Student: How does a binder cover exposed hydrophobic side chains that lie among positively charged arginines? That is the problem at this site on a Vibrio pili assembly chaperone N-terminal domain-containing protein.

The target is: MKTTILIFSLLLHHVAAFCYEITPMYQEMQEFGRKALTSYTINNTQDRSLPVEVVVYDVTYDETGEVLTLNEDSFLILPPQIMVNPLSSQKIRVRYIPSDALTTTKLYRIEFNELEVKGQEDKESKIKTLLSFSTLAFVSPNALEPTMKTSLKDNNIIVVENTSKVLVNLLQSVFELQTSDGKKDLPWNEIDTKTSGYLMPGATAHYPIPTILGNVSGISVKQEK

The starting nanobody is: EVQLLESGGGEVQPGGSLRLSCAASGFTGITIEEHWYRQAPGKQREWVSTITENGRTGYASSVKGRFTISRDNAKNTLYLQMSSLRAEDTAVYYCAKLVWDPEADDFKDYWGQGTLVTVKP

Computed backbone of the complex, before any changes:
């Protein structure tokens, strides 16, 4: 009698307990039409009112990393004053306001900042923490289509290059790999769980192939559903 | 009652021109965007062009350089000037209006019933 030991990989889900939550953390938007509109949900898990301010930044990069520049003009945010009732959720509506025509995907941070409530006093010394959430919004021109080039490096690294002027979203991508055992389908979320799966124009990503697949000689990509 | 009424559709030879109109009435909210969409038989509705409240315009790549969106605020009318028409431009053309409704605290889309444009093969 052989005893088969089945070893399950346990994925530990860490639920961070916040005083409030913002969803989603990523937004794919377009300059015009319905995709120029989106929404956020603020979920206030506290038993007190939650005042929130929204601040928008342009995102650029230099040699030191991400550079944020205050932007007061590119988004309409409604309601203009946000007070979320205790133990309640509120939808925040957001519209992109076009100005100069985009030729490529532009990146913004939309930040939600808890405000301090005036007039609350604490007679005991306590540490007060105000939470902020910094979301990403990608705004793409409507007229341009995403394109990408996939290849293999050293027969064990998937290389994906965004060859277009608009955002590439890999979350729904399935890689078709040619292995010694035939063709295998590998959804992107089985390759990488550490990055967002968004690839800005001109960027290149590298994903190691699991060694259990053996030698891989060819690759193509298809969109799921 | 809110209405969008398209007109100006018809038959045209390849290389021809048409001007579509969309008359708007009964709107009480704040107009944000005005659009043209089209739907060819057996295909999904596709975006054609947009004009914003501040006059910015956008076009689908398939029509850029051939179609021009404009509006006349005095007549409350949206236009699509189409030139160099091709057989693949054959579709029902819809105007649409994106409005901020402060009483509903929400954005609303309004659509016309469409006007048929046929470009002979």
């Amino acid at each position: 009698m052989k005893t088969t030991i089945l070893i399950f990989s346990l994925l530990l889900h860490h639920v961070a307990a916040f005083c409030y939550e913002i969803t989603p953390m990523y937004q794919e938007m377009q300059e015009f039409g319905r995709k120029a509109l989106t929404s956020y949900t603020i979920n206030n898990t506290q038993d007190r009112s939650l005042p929130v301010e929204v601040v928008v930044y342009d995102v650029t990069y230099d040699e030191t990393g991400e550079v944020l520049t205050l932007n007061e003009d590119s988004f309409l945010i409604l309601p203009p004053q946000i007070m979320v009732n205790p133990l309640s959720s509120q939808k925040i509506r957001v519209r992109y306001i076009p100005s100069d025509a985009l030729t490529t995907t532009k990146l913004y941070r939309i930040e939600f900042n808890e405000l301090e409530v005036k007039g609350q006093e604490d007679k005991e010394s306590k540490i007060k923490t105000l939470l902020s959430f910094s979301t990403l919004a990608f705004v793409s021109p409507n007229a341009l289509e995403p394109t990408m080039k996939t290849s293999l490096k050293d027969n064990n690294i998937i290389v994906v290059e965004n060859t277009s002027k608009v955002l590439v979203n890999l979350l729904q991508s399935v890689f078709e790999l040619q292995t010694s055992d035939g063709k295998k389908d590998l959804p992107w979320n089985e390759i990488d769980t550490k990055t967002s799966g968004y690839l800005m124009p001109g960027a290149t990503a590298h994903y190691p192939i699991p060694t259990i697949l053996g030698n891989v000689s060819g690759i193509s990509v298809k969109q799921e559903k | 009652e809110v209405q969008l009424l398209e007109s100006g559709g018809g038959e045209v030879q390849p290389g021809g021109s048409l001007r579509l109109s969309c008359a708007a009435s009964g709107f009480t909210g704040i107009t944000i965007e005005e659009h043209w969409y089209r739907q060819a038989p057996g295909k999904q509705r596709e975006w054609v062009s947009t004009i914003t409240e501040n006059g910015r315009t956008g076009y689908a790549s398939s029509v850029k350089g051939r179609f021009t969106i404009s509006r006349d605020n005095a007549k409350n009318t949206l236009y699509l000037q189409m030139s160099s028409l091709r057989a693949e431009d054959t579709a029902v053309y819809y105007c649409a209006k994106l409005v901020w409704d402060p009483e509903a605290d929400d954005f609303k889309d309004y659509w016309g019933q469409g006007t048929l444009v046929t470009v002979k093969p």

Tutor: The structures and binding effects here are all computed, not observed. Numbering runs sequentially along each chain, and each mutant is made from, and compared with, the best design so far.

Student: The binder's Gly58 in CDR2 grazes target Phe32, and its Asp106 in CDR3 salt-bridges target Arg93. Should I worry about G58Y with D106T?

Tutor: Yes, binding is predicted to worsen. No reliable pose emerges, and the pairing doesn't separate the two effects.

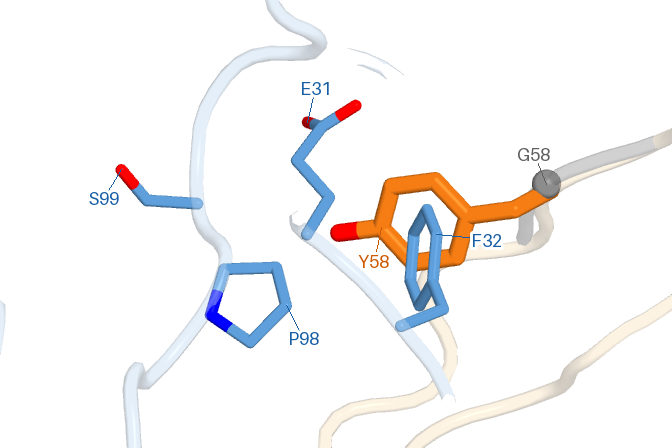
G58Y laid onto the earlier pose, with the old side chain gray, the new orange, and target residues, including Phe32 and Pro98, blue. Dashes in these pictures mark polar contacts in a single prediction; a bond that most other predictions lack is treated as absent in the text.

Student: Binder Glu33 salt-bridges target Arg95 and hydrogen-bonds to the target's Gly33 backbone, while binder Thr50 touches target Phe32. Would you keep E33T with T50V?

Tutor: Drop it; predicted binding suffers. The pose is uncertain, and either mutation could be responsible.

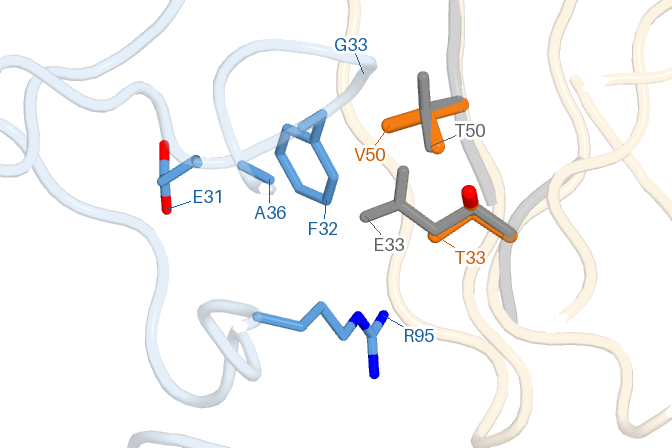
E33T and T50V laid onto the earlier pose, near target Phe32, Gly33 and Arg95.

Student: Phe107 in CDR3 rests against target Leu37, Leu76 and Arg95. Does F107M improve affinity?

Tutor: No, computed affinity drops, with no dependable pose. Flexible methionine may replace a flat ring poorly.

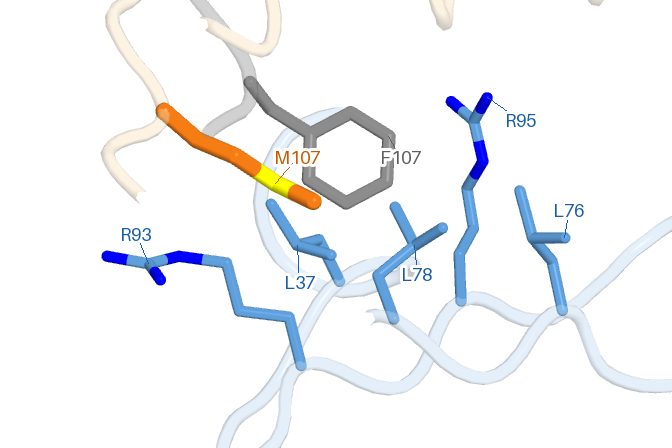
F107M with target Leu37, Leu76 and Arg95.

Student: True or false: G58L alone, beside target Phe32, boosts affinity.

Tutor: False; predicted affinity goes down. The binding geometry is unresolved, but leucine may not fit where glycine does.

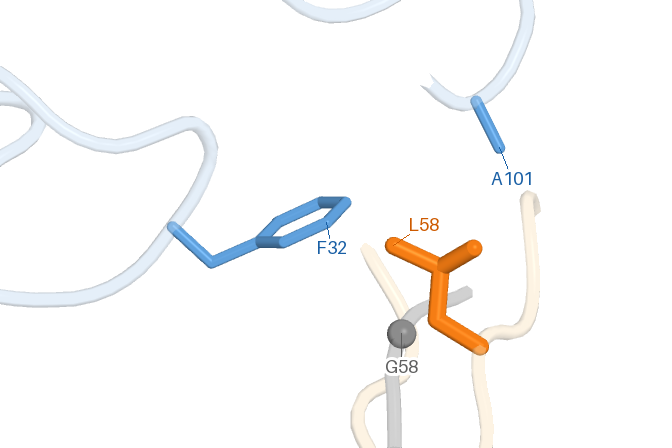
G58L with target Phe32 and Ala101.

Student: Glu53 in CDR2 salt-bridges target Arg95. Does E53D reduce binding?

Tutor: No, it increases predicted binding, so it carries forward. Asp53 keeps the bridge, perhaps with less flexibility to lose. Binder Trp47 and Trp100 gain contacts with target Ala143 and Arg93, respectively, though binder Glu33 loses its bridge to Arg95 and Asp106 its packing against Arg93.

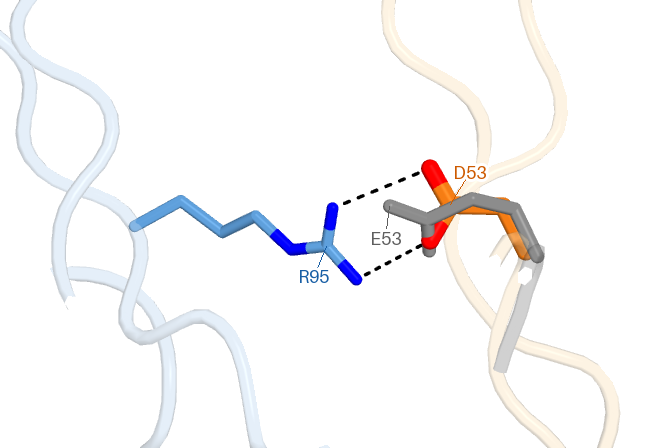
E53D with target Arg95.

Student: Should I worry that G58D, replacing the glycine that brushes target Phe32, might wreck binding?

Tutor: Yes, binding is predicted to worsen greatly. There is no trustworthy pose, but crowding and repulsion from target Glu31 are plausible causes.

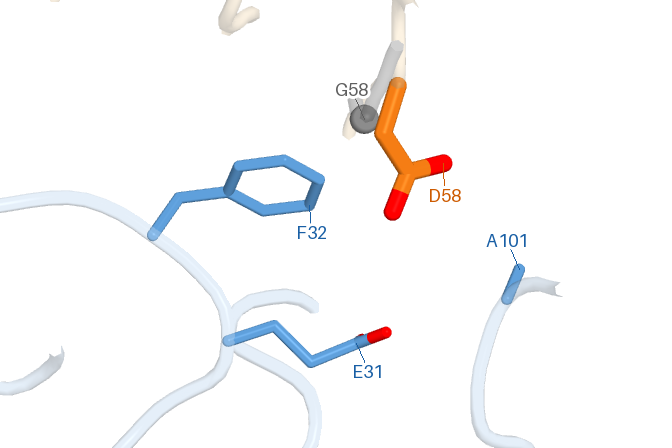
G58D with target Glu31 and Phe32.

Student: Thr52 in CDR2 sits against target Phe32 and Pro98. Keep T52Y or drop it?

Tutor: Drop it; modelled binding suffers badly. The mutant cannot be placed confidently, possibly because tyrosine is too bulky here.

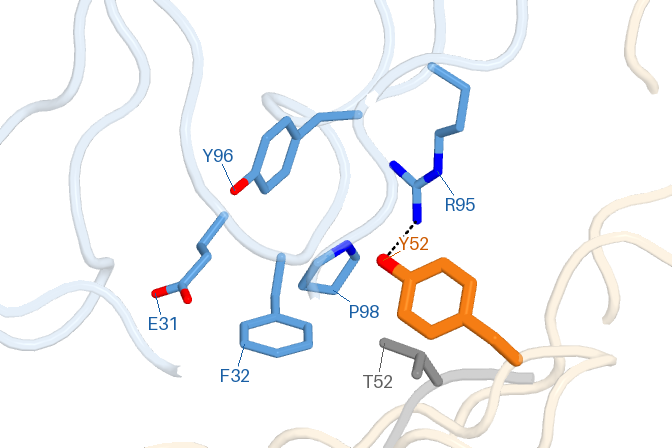
T52Y with target Phe32, Arg95 and Pro98.

Student: The binder's Leu98, in CDR3, touches target Leu37. Can you tell me whether L98I improves affinity?

Tutor: Yes, predicted affinity improves, and L98I joins E53D. Ile98 retains Leu37 and adds target Gly33, which binder His35 now also touches, although binder Ser61 loses a hydrogen bond to target Ala143. Branching nearer the backbone may fit this surface better.

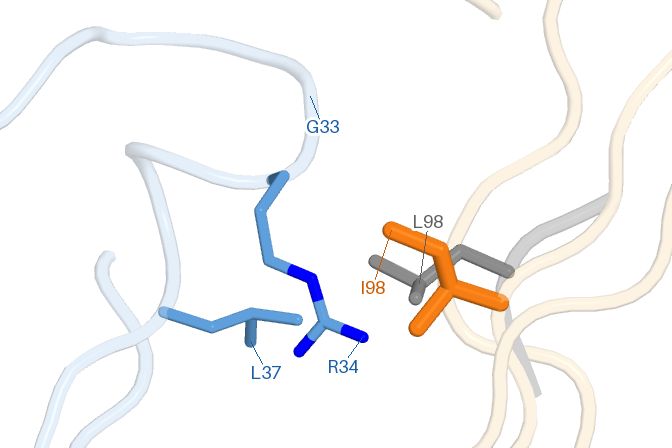
L98I with target Gly33, Arg34 and Leu37.

Student: True or false: G58E, at that glancing contact with target Phe32, raises affinity.

Tutor: False; computed affinity falls steeply. Glu58 packs against Phe32 but lies near the target's negative Glu31. Repulsion may outweigh the gains, including a bridge from binder Arg56 to Glu31. Since neutral leucine also loses, glycine's size or backbone freedom probably matters too.

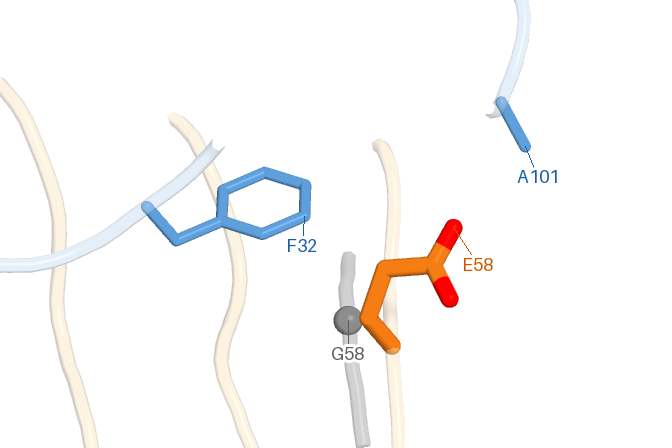
G58E with target Phe32 and Ala101.

Student: Thr57 in CDR2 hardly reaches target Phe32. Does T57I reduce binding?

Tutor: No, predicted binding holds about level, and Thr57 stays. Binder Phe107 gains contact with target Arg95, but isoleucine still only skims Phe32, presumably burying little extra surface.

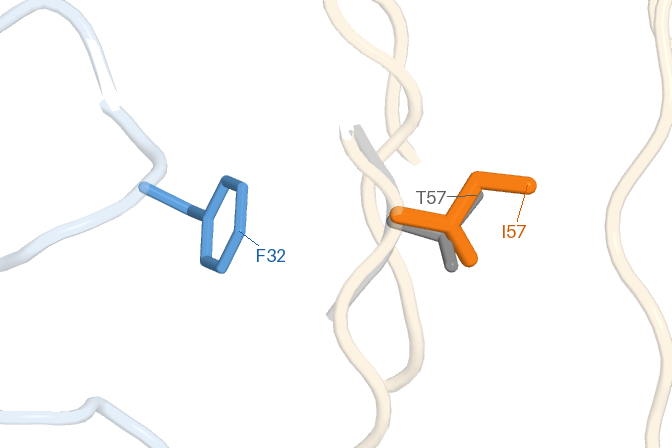
T57I with target Phe32.

Student: Binder Phe107 now lies against target Leu37 and Arg93. Is F107V cause for worry?

Tutor: Yes, binding is predicted to be much weaker, with no convincing pose. Valine probably cannot span the surface the ring covers.

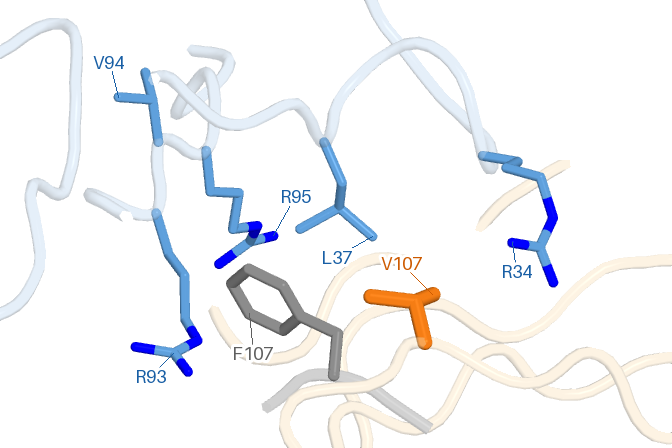
F107V with target Leu37, Arg93 and Arg95.

Student: Would you keep T52I, where the binder's threonine meets target Phe32 and Pro98?

Tutor: Drop it; expected binding weakens. Isoleucine retains both contacts, while binder Glu33 loses touch with Phe32. Together with tyrosine, this suggests that threonine's compactness suits the position.

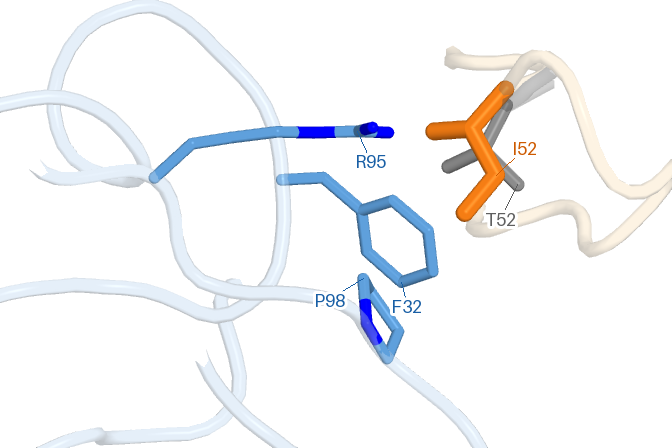
T52I with target Phe32 and Pro98.

Student: Binder Thr57 skims target Phe32, and binder Phe107 covers target Leu37 and Arg93. Does T57G with F107L improve affinity?

Tutor: No, predicted affinity drops sharply, and the pose is unclear. Losing the ring fits the other Phe107 results, but the new glycine could also loosen CDR2.

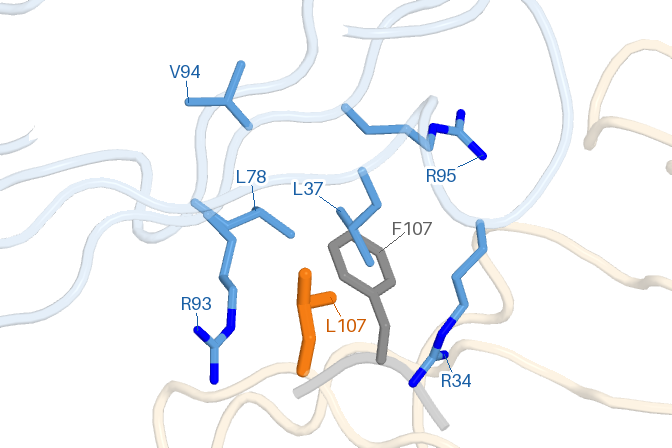
F107L with target Leu37, Arg93 and Arg95.

Student: Arg56 in CDR2 contacts target Pro98 and Ser99. True or false: R56Y boosts affinity.

Tutor: False; modelled affinity goes down. Tyrosine keeps both contacts, adds target Phe32, Asp100 and Ala101, and hydrogen-bonds to Ala101's backbone, while binder His35 loses target Gly33. These contacts don't readily explain the decline.

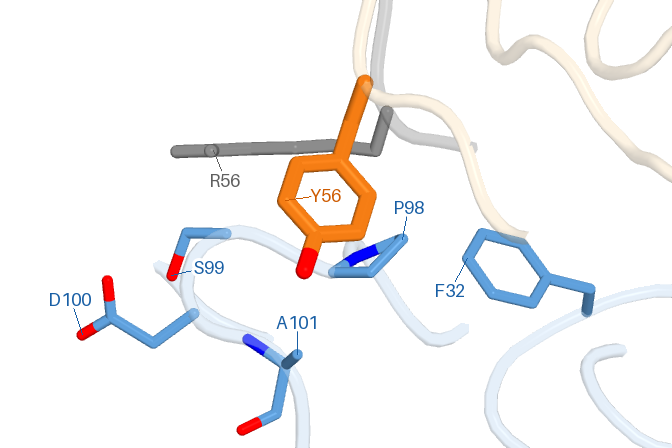
R56Y with target Phe32 and Pro98 through Ala101.

Student: Glu33 in CDR1 touches target Phe32 and hydrogen-bonds to target Gly33, while Asp105 in CDR3 just reaches target Arg93. Does E33Q with D105Y reduce binding?

Tutor: No, it increases predicted binding, and both carry forward. Gln33 keeps the hydrogen bond, which needs no charge. Tyr105 lies against target Leu78, Pro79 and Arg93, and its backbone hydrogen-bonds to Arg93. Binder Phe107 also gains target Val94. Extra hydrophobic coverage may help, but neither mutation is tested alone.

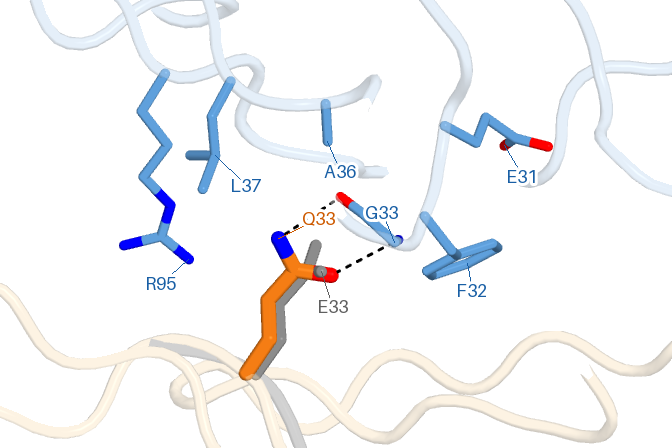
E33Q with target Phe32, Gly33 and Arg95.

Student: Binder Asp106 salt-bridges target Arg93. Should I worry about D106N?

Tutor: No, predicted binding hardly moves, and Asp106 stays. Asparagine packs against Arg93, and binder Tyr105 gains a hydrogen bond to the target's Leu78 backbone, perhaps offsetting the lost bridge.

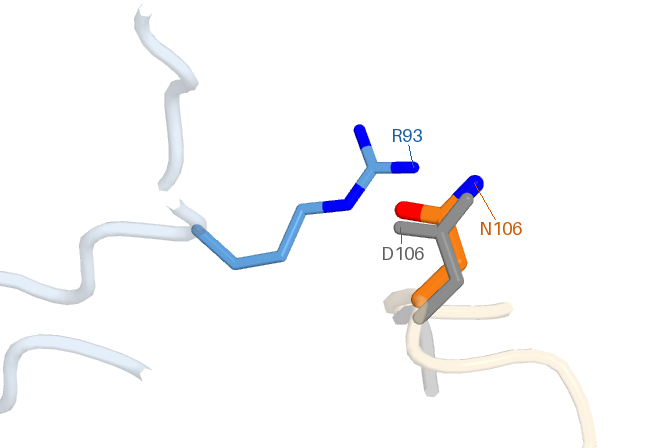
D106N with target Arg93.

Student: Binder Asp53 pairs with target Arg95. Would you keep D53W or drop it?

Tutor: Drop it; computed binding suffers severely, without a credible pose. Tryptophan cannot form that salt bridge, and its bulk probably adds to the cost.

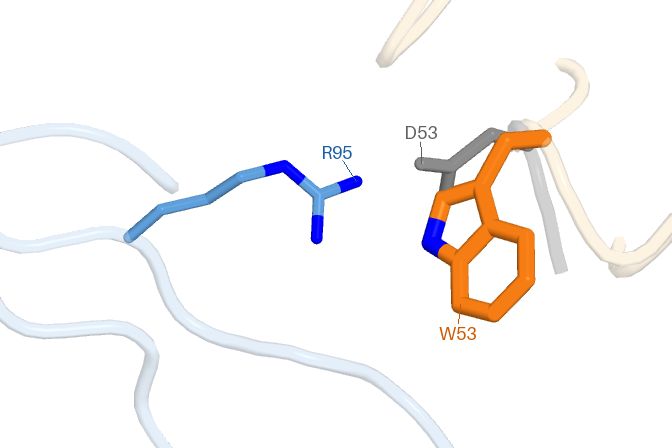
D53W with target Arg95.

Student: Which design is best overall?

Tutor: The one carrying E33Q, E53D, L98I and D105Y. It is predicted to bind far better than the start, with a confidently modelled interface.

Its sequence is: EVQLLESGGGEVQPGGSLRLSCAASGFTGITIQEHWYRQAPGKQREWVSTITDNGRTGYASSVKGRFTISRDNAKNTLYLQMSSLRAEDTAVYYCAKIVWDPEAYDFKDYWGQGTLVTVKP

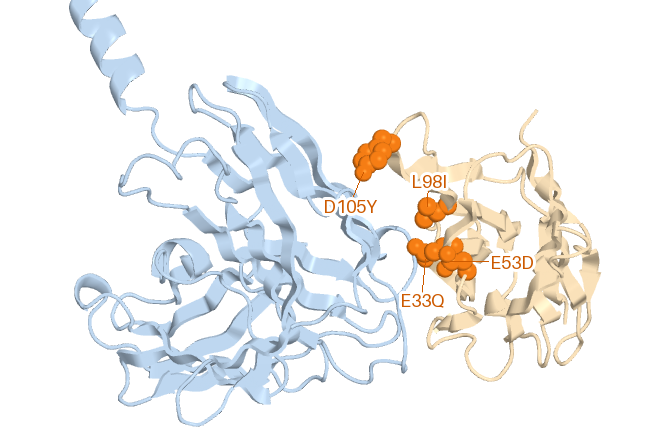
The final complex, with the target pale blue, the binder pale orange and the mutated side chains as orange spheres.

Student: What does this target want from a binder?

Tutor: The predictions favor hydrophobic coverage with well-placed polar partners. In CDR3, branched Ile98 and aromatic Trp100, Tyr105 and Phe107 cover the target's Leu37, Leu78 and Arg93. Binder Trp47, Thr50, Thr52 and Arg56 gather around target Phe32, while binder Gln33 hydrogen-bonds to the neighboring backbone.

For target Arg95, they favor a short acid at binder position 53. Binder Asp106 pairs with target Arg93, though a neutral amide does about as well, and binder Asp109 pairs with target Arg34, a contact no mutation tests.

On the binder, they argue against replacing Gly58, especially with an acid, enlarging Thr52, putting tryptophan at 53 or removing the Phe107 ring. They also prefer arginine to tyrosine at 56, so touching more of the target does not by itself improve predicted binding.